# Nanobody swaps against a bacterial SET domain methyltransferase

The target is a bacterial SET domain-containing protein-lysine N-methyltransferase.

Target sequence: MPKPKIFTESDFDVRPSTIKGAGQGLFAKTHIREEDTIGYYTGEVIDENAFHDPERPFSAYVLWVCRTHIIIGEGPKANYTRYINHSDEPNAFLVVSHRWKSARFEALCDIAPGEEIFFNYGEDYWE

Starting nanobody, numbered sequentially: EVQLLESGGGLVQPGGSLRLSCAASGRTFNILSMAWFRQAPGKERELVSEIYYDGSTEYADSVKGRFTISRDNSKNTLYLQMNSLKPEDTAVYYCNAIRGPFTYEGSYWGQGTLVTVSS

Computed backbone of the complex, before any changes:
């Protein structure tokens, strides 16, 4: 059984996505095994009341874990996972846990160095 | 994109029971939680109970032991069983759903159903 890997920013490249018009994408620099945790989605954490504050600026990086834990994937607390783009042929998936107040990306299959990482911004929630 | 329709409200005597229903339709995939809120006249809307996708539940202290939230996934319907009703439970009850995890609109609301508890 292989040991769990802990990935950091240095294990990834951010560069133009292979999907036309998607802006920046996230690319593996090392081998990522099926079921490896690619990383946790991080950023400013707010609750539902703060989210609805009319003075709060719009963000495209809003991830709801629960009413008391909403992650805004912008600013200095955000990390490389904010660059993972959508594909109908994903190699990663999102796991959201209201119990642990976390959201993480896991590899759906082996990901080779140089491959862009994608998840399906789809209809199913994993956990 | 998610439509919520509440029913089951009405007039009931103190100590009585009611069962509220909320039918969800439209894009009902990826619902992280559903909840009941209520708003009494002159008061702010408050969370009554919430049920998450994994089946775990939360209750406001004022309703613990008297109210039970449940969900029938085969019918896309949320329920609130309300027992031992008190005059202070009088409010418009609203169904709420979070479709996510990525959403810019927050959550979806029904139109509400009135519950009146009167001696």
């Amino acid at each position: 059984m292989p040991k769990p890997k802990i990935f950091t920013e240095s294990d990834f490249d951010v560069r133009p996505s292979t999907i036309k018009g998607a802006g920046q994408g996230l690319f593996a620099k090392t081998h990522i095994r099926e079921e490896d945790t690619i990383g946790y989605y991080t950023g400013e954490v707010i609750d539902e009341n703060a989210f609805h504050d009319p003075e709060r600026p719009f963000s495209a990086y809003v991830l709801w874990v629960c009413r008391t834990h909403i992650i805004i994937g912008e600013g200095p607390k955000a990390n490389y996972t904010r660059y993972i783009n959508h594909s109908d042929e994903p190699n990663a998936f999102l796991v959201v846990s209201h119990r642990w107040k976390s959201a993480r990306f896991e590899a759906l299959c082996d990901i080779a160095p140089g491959e862009e990482i994608f998840f399906n911004y789809g209809e199913d929630y994993w956990e | 994109e998610v439509q919520l329709l509440e029913s089951g409200g009405g007039l009931v005597q103190p100590g009585g029971s009611l069962r509220l229903s909320c039918a969800a339709s439209g894009r009902t995939f990826n619902i992280l939680s559903m909840a009941w809120f209520r708003q009494a006249p002159g008061k702010e809307r408050e969370l009554v109970s919430e049920i998450y996708y994994d089946g775990s539940t939360e209750y406001a202290d004022s309703v613990k032991g008297r109210f039970t939230i449940s969900r029938d996934n085969s019918k896309n319907t949320l329920y609130l069983q309300m027992n031992s009703l008190k005059p202070e439970d009088t409010a418009v009850y609203y169904c709420n759903a979070i479709r996510g995890p990525f959403t810019y609109e927050g959550s979806y609301w029904g139109q509400g159903t009135l519950v009146t508890v009167s001696s």

Every structure and outcome here comes from prediction, not laboratory measurement.

## Round 1: A35F and F102Y

With A35F in CDR1 and F102Y in CDR3, predicted binding is much weaker. The binder's Ala35 only grazes target Arg67, while its Phe102 nestles against target Leu63, Leu94, Phe119 and Tyr121. Both swaps add bulk, but the variant cannot be placed reliably, and neither can be singled out. The starting design remains the current lead.

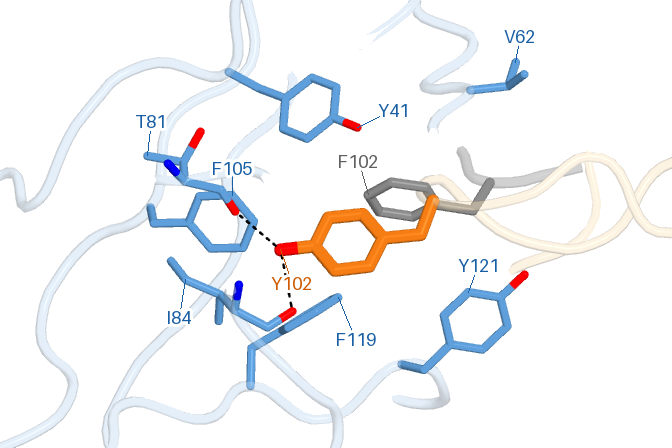
F102Y near target Tyr41, Phe119 and Tyr121, with the old side chain gray, the new one orange and target residues blue. These views use one predicted model apiece and draw its polar contacts as dashes; the text goes by what most predictions agree on, which may be fewer bonds.

## Round 2: F102I and T103P

Pairing F102I with T103P in CDR3 leaves predicted binding about the same. Ile102 keeps target Leu63 and Phe119, trading Leu94 and Tyr121 for Tyr41. Position 103 moves from target Trp64 to Tyr121, while the binder's Tyr104 leaves target Ala60 for Phe51 and Trp64. Gains and losses seem to balance, and the pair is not kept.

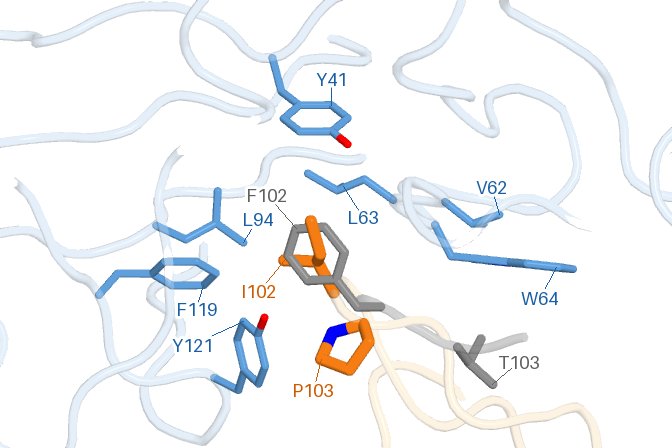
F102I and T103P among target Tyr41, Leu63, Trp64 and Tyr121.

## Round 3: F102I

F102I alone is expected to bind about as well as the current lead. The smaller isoleucine touches target Leu63 and Tyr121 but gives up Leu94 and Phe119. This hydrophobic patch apparently accepts an aliphatic side chain as well as a ring. The current lead stands.

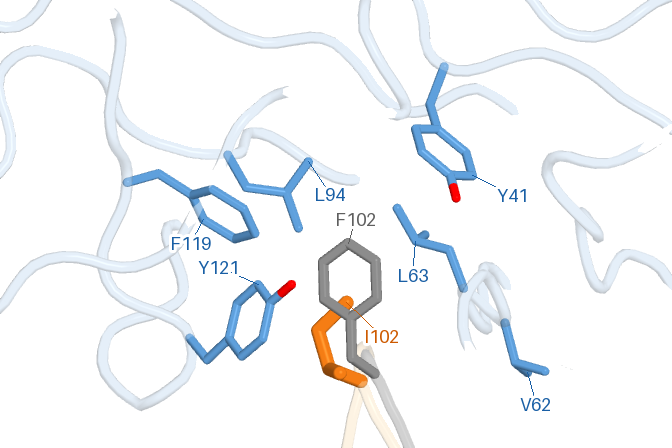
F102I beside target Leu63, Leu94, Phe119 and Tyr121.

## Round 4: Y53M, F102I and T103P

Combining Y53M in CDR2 with F102I and T103P gives stronger predicted binding. The CDR3 contacts rearrange as in round 2, so the difference points to Y53M, at least in this background. The contacts do not explain it: the binder's Tyr53 only brushes target Glu127, and Met53 has no consistent partner. All three swaps enter the current lead.

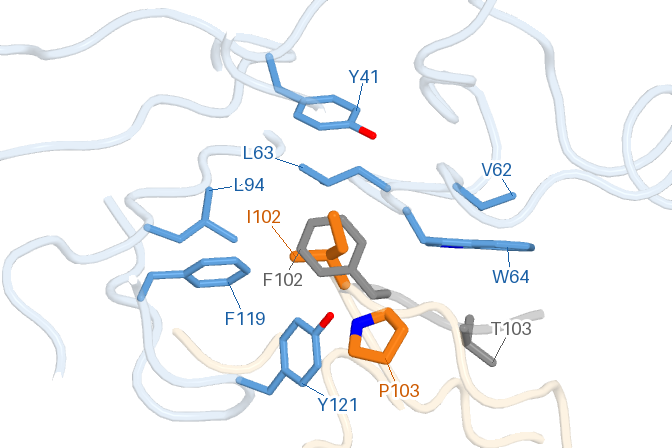
F102I and T103P with target Tyr41, Leu63, Phe119 and Tyr121.

## Round 5: P101Q, P103L and Y104N

The CDR3 swaps P101Q, P103L and Y104N are expected to make a much weaker binder. In the current lead, Pro101 forms a backbone hydrogen bond with target Trp64 and touches Val96. The binder's Pro103 rests on target Tyr121, and its Tyr104 on Phe51, Val62 and Trp64. Losing both prolines and an aromatic ring may loosen the loop, and no dependable binding mode emerges. None is kept.

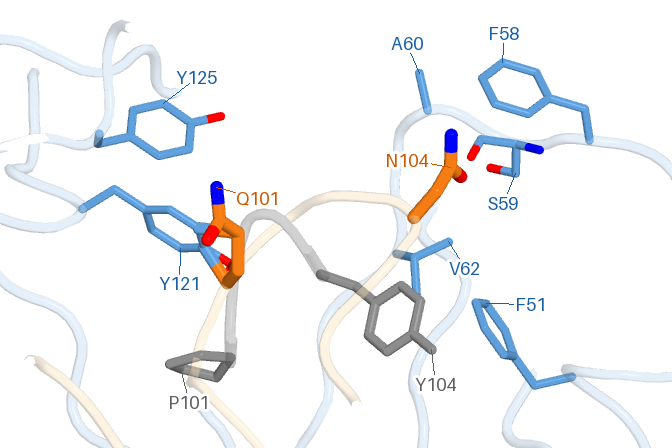
P101Q and Y104N near target Phe51, Val62 and Tyr121.

## Round 6: P101Q

P101Q by itself is predicted to bind far more weakly and is discarded. With no settled position on the target, it shows that this swap could account for round 5 on its own. Glutamine is flexible and polar, whereas proline may hold the backbone ready to pair with target Trp64.

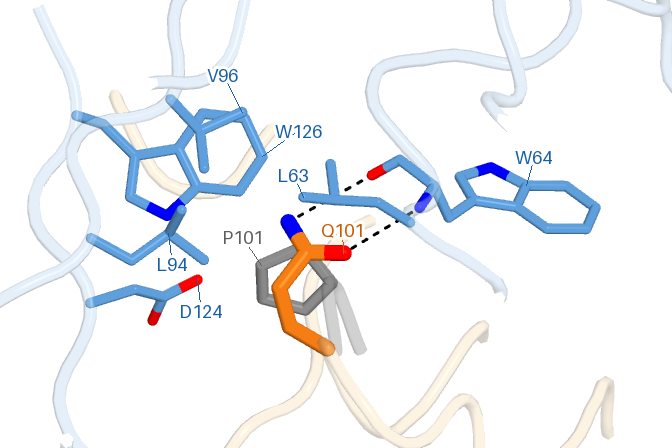
P101Q beside target Leu63, Trp64 and Val96.

## Round 7: P101V

Predicted binding is also much weaker with P101V. Valine is hydrophobic and close to proline in size, yet the model cannot place the nanobody with confidence. This suggests that proline's ring and backbone restraint matter beyond its hydrophobic contact with target Val96. Pro101 stays.

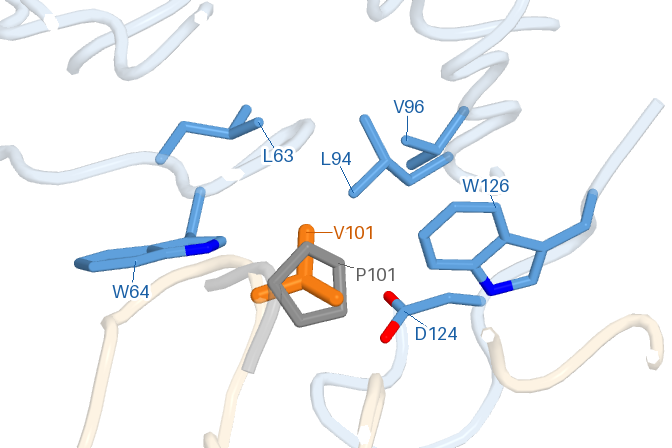
P101V facing target Trp64, Val96 and Trp126.

## Round 8: L32V

L32V in CDR1 is expected to be a stronger binder. The binder's Leu32 leans on target Trp64, whereas Val32 meets Trp126. The shorter side chain may let this edge of the nanobody settle against Trp126, which its Met53 and Pro101 also touch in the new design. This becomes the current lead.

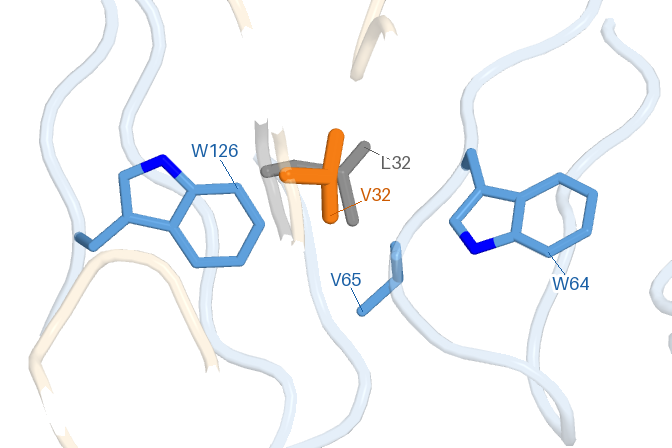
L32V near target Trp64, Val65 and Trp126.

## Round 9: E105Y

After E105Y in CDR3, the nanobody is predicted to bind much more weakly. Its Glu105 has no lasting target contact, and the tyrosine variant has no trustworthy placement, so contacts offer no explanation. An effect on the loop's shape is possible. Glu105 is retained.

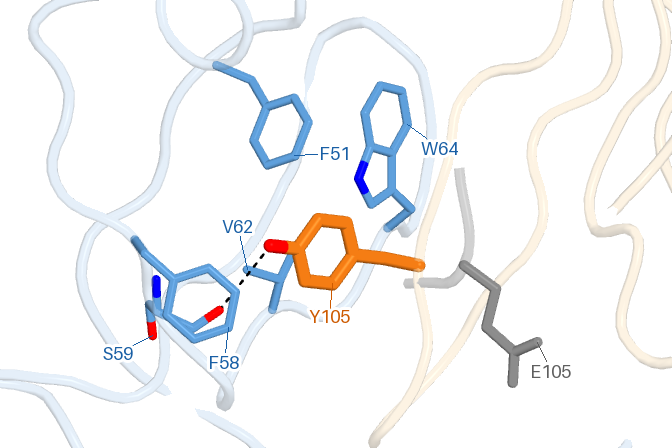
E105Y near target Phe51, Phe58 and Trp64.

## Round 10: N30Y and N96P

N30Y in CDR1 with N96P in CDR3 makes predicted binding far weaker. The binder's Asn30 only skims target Gly122, but its Asn96 hydrogen-bonds to target Arg67. Proline cannot supply that side-chain bond and may distort the base of the loop. The variant's placement is uncertain and the swaps are not separated, so this remains a guess. Both are dropped.

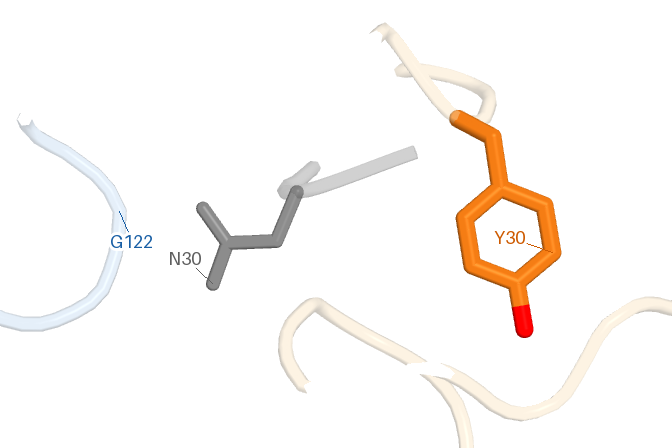
N30Y near target Gly122, with the variant laid onto the earlier design's pose.

## Round 11: P103R

P103R in CDR3 is expected to be a weaker binder. Arg103 still touches target Tyr121 and adds a backbone hydrogen bond with Val62. The binder's Asn30, Val32 and Glu58 gain contacts with target Gly122, Trp64 and His98, respectively, but its Ile102 loses target Tyr41. Proline's positioning of residue 102 may be worth more than these additions. The current lead is unchanged.

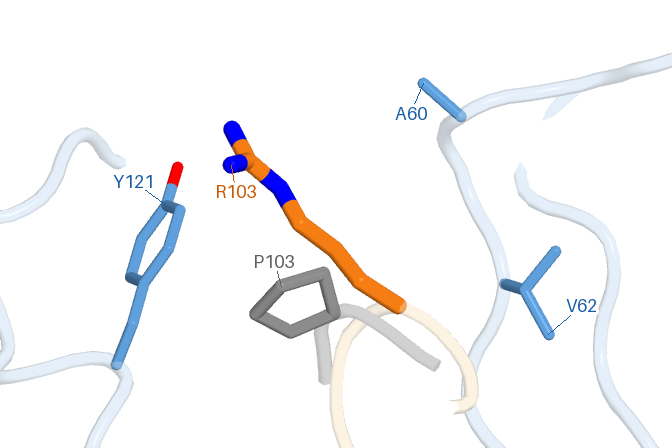
P103R beside target Ala60, Val62 and Tyr121.

## Round 12: P101L and P103E

Replacing both CDR3 prolines, through P101L and P103E, gives much weaker predicted binding. The nanobody shifts, and Leu101 meets target Tyr121 in place of Trp64, Val96, Asp124 and Trp126. Glu103 trades target Tyr121 for a backbone bond with Val62. The binder's Ile102 gains target Leu94, while its Val32 loses Trp126. The prolines probably keep the loop in register, and both stay.

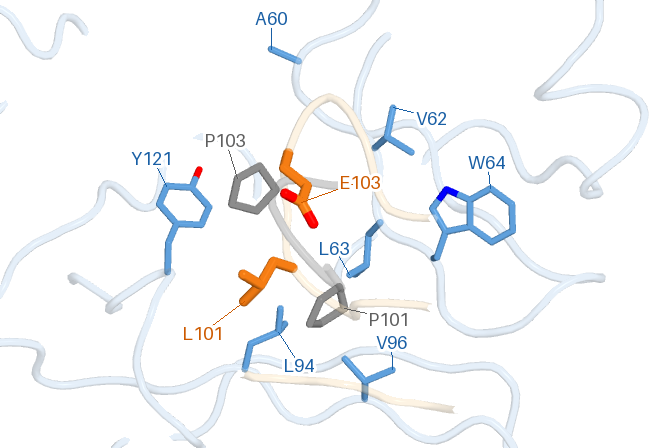
P101L and P103E among target Val62, Trp64, Val96 and Tyr121.

## Round 13: Y52N, E58Y and I98V

A design with Y52N and E58Y in CDR2 and I98V in CDR3 is predicted to bind far more weakly. Binder position 52 keeps target His98 but loses Cys66. Position 58 loses its faint touch on His98, and Val98 meets target Trp64 as Ile98 does. Removing the Tyr52 ring is a plausible cost, though no variant isolates it. None is carried forward.

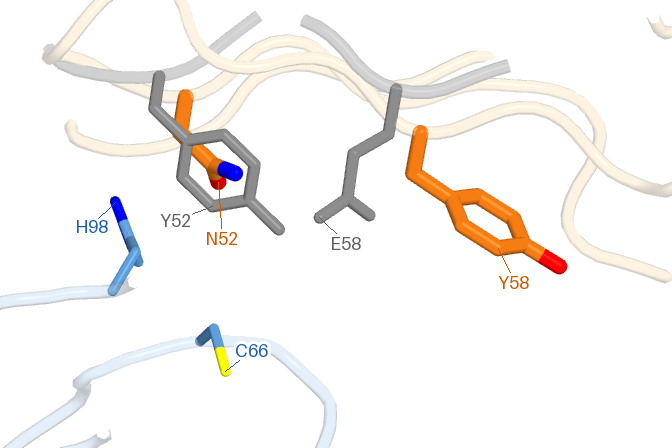
Y52N and E58Y near target Cys66 and His98.

## Round 14: M53R and Y104E

Predicted binding is much weaker with M53R in CDR2 and Y104E in CDR3. The binder's Met53 lies against target Trp126, and its Tyr104 covers target Phe51, Val62 and Trp64. Both swaps bring charge to largely nonpolar surfaces, so either could explain why no convincing complex appears. The current lead holds.

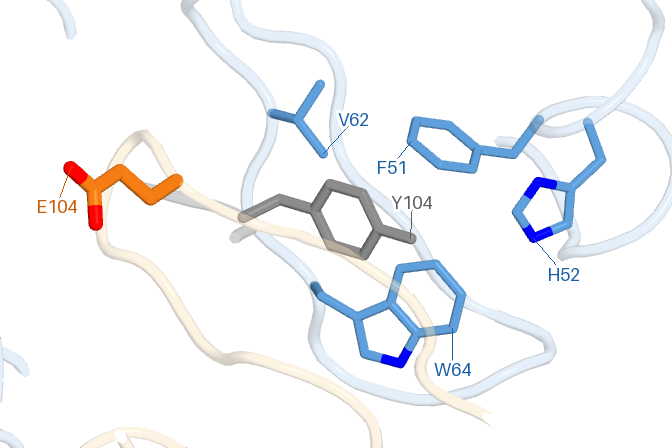
Y104E near target Phe51, Val62 and Trp64, with the variant laid onto the earlier design's pose.

## Round 15: E58H and N96W

E58H in CDR2 plus N96W in CDR3 is expected to be a far weaker binder. The binder's Glu58 hardly reaches target His98, whereas Trp96 puts a bulky ring where asparagine hydrogen-bonds to target Arg67. The binding mode is unresolved. As in round 10, losing Asn96 is a suspect, but a second swap clouds the reading. Neither is kept.

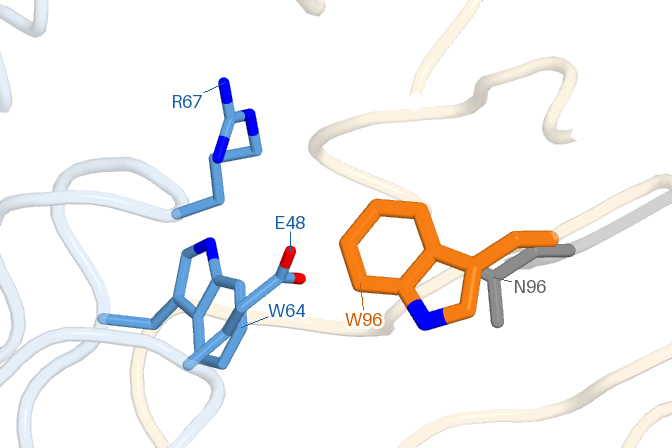
N96W beside target Glu48, Trp64 and Arg67.

## Round 16: F29S and I102Y

With F29S in CDR1 and I102Y in CDR3, the design is predicted to bind more tightly. Neither Phe29 nor Ser29 holds a regular target contact. Tyr102 keeps isoleucine's contacts with target Tyr41, Leu63 and Phe119, adds Tyr61, Val62 and Phe105, and hydrogen-bonds to Tyr41. A ring with a polar tip seems to suit this aromatic pocket, although F29S may contribute. Round 1 also has Tyr102, but alongside Phe35 and Thr103, so context probably matters. Both swaps join the current lead.

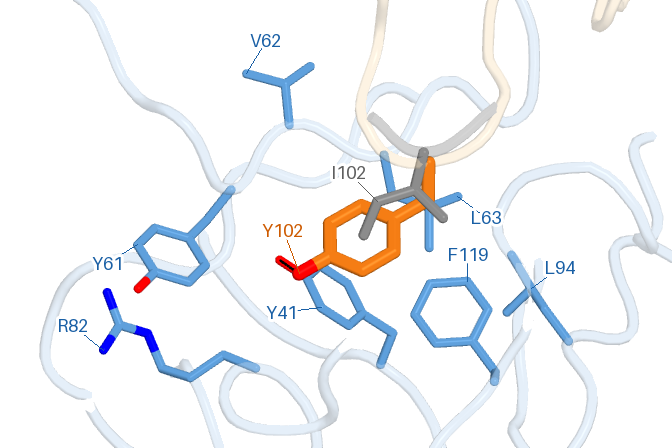
I102Y among target Tyr41, Tyr61, Leu63 and Phe119.

## Round 17: P103T

Restoring threonine in CDR3 with P103T makes predicted binding much weaker. The binder's Pro103 sits against target Tyr121, and the threonine variant finds no reliable fit. Thr103 is tolerated beside Phe102 or Ile102 in earlier designs, so Tyr102 may depend on proline to aim it into the pocket. That would also fit round 1. Pro103 stays.

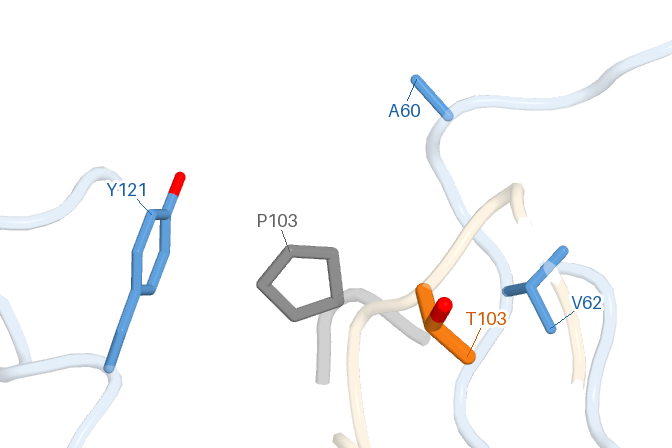
P103T near target Val62 and Tyr121, with the variant laid onto the earlier design's pose.

## The final design

The best design is the one from round 16, carrying F29S, L32V, Y53M, F102Y and T103P relative to the start. It is expected to be a much stronger binder than the starting nanobody, and its interface is modelled with confidence.

Final sequence: EVQLLESGGGLVQPGGSLRLSCAASGRTSNIVSMAWFRQAPGKERELVSEIYMDGSTEYADSVKGRFTISRDNSKNTLYLQMNSLKPEDTAVYYCNAIRGPYPYEGSYWGQGTLVTVSS

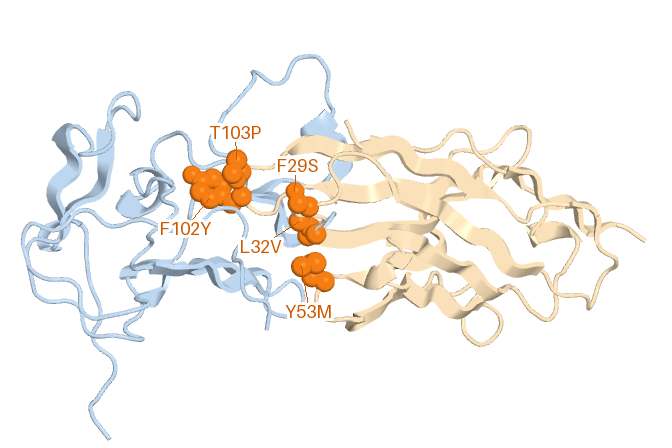
The final complex, with the target pale blue, the binder pale orange and side chains that differ from the start as orange spheres.

## What this target wants from a binder

The predictions favor a rigid, aromatic CDR3 tip lying along the target strand from Val62 to Trp64. Binder position 101 wants proline, paired through its backbone with target Trp64. Position 102 accepts phenylalanine or isoleucine, but the best design uses tyrosine to fill the pocket and hydrogen-bond to target Tyr41, supported by Pro103. The binder's Tyr104 supplies a ring against target Phe51, Val62 and Trp64.

Around that tip, the models favor nonpolar Val32 and Met53 on the binder, facing target Trp126. Target Arg67 is met by the binder's Phe37, a salt bridge from Glu50 and a hydrogen bond from Asn96. Target His98 is met by the binder's Tyr52 ring and Ser56 hydroxyl. These Arg67 and His98 contacts persist from the start, though none is tested alone.

The predictions argue most clearly against replacing Pro101, replacing Pro103 beside Tyr102, or putting tyrosine at binder position 105. On the weaker evidence of combined swaps, they also discourage charge at binder positions 53 and 104, shrinking Tyr52, and proline or a bulky ring in place of Asn96.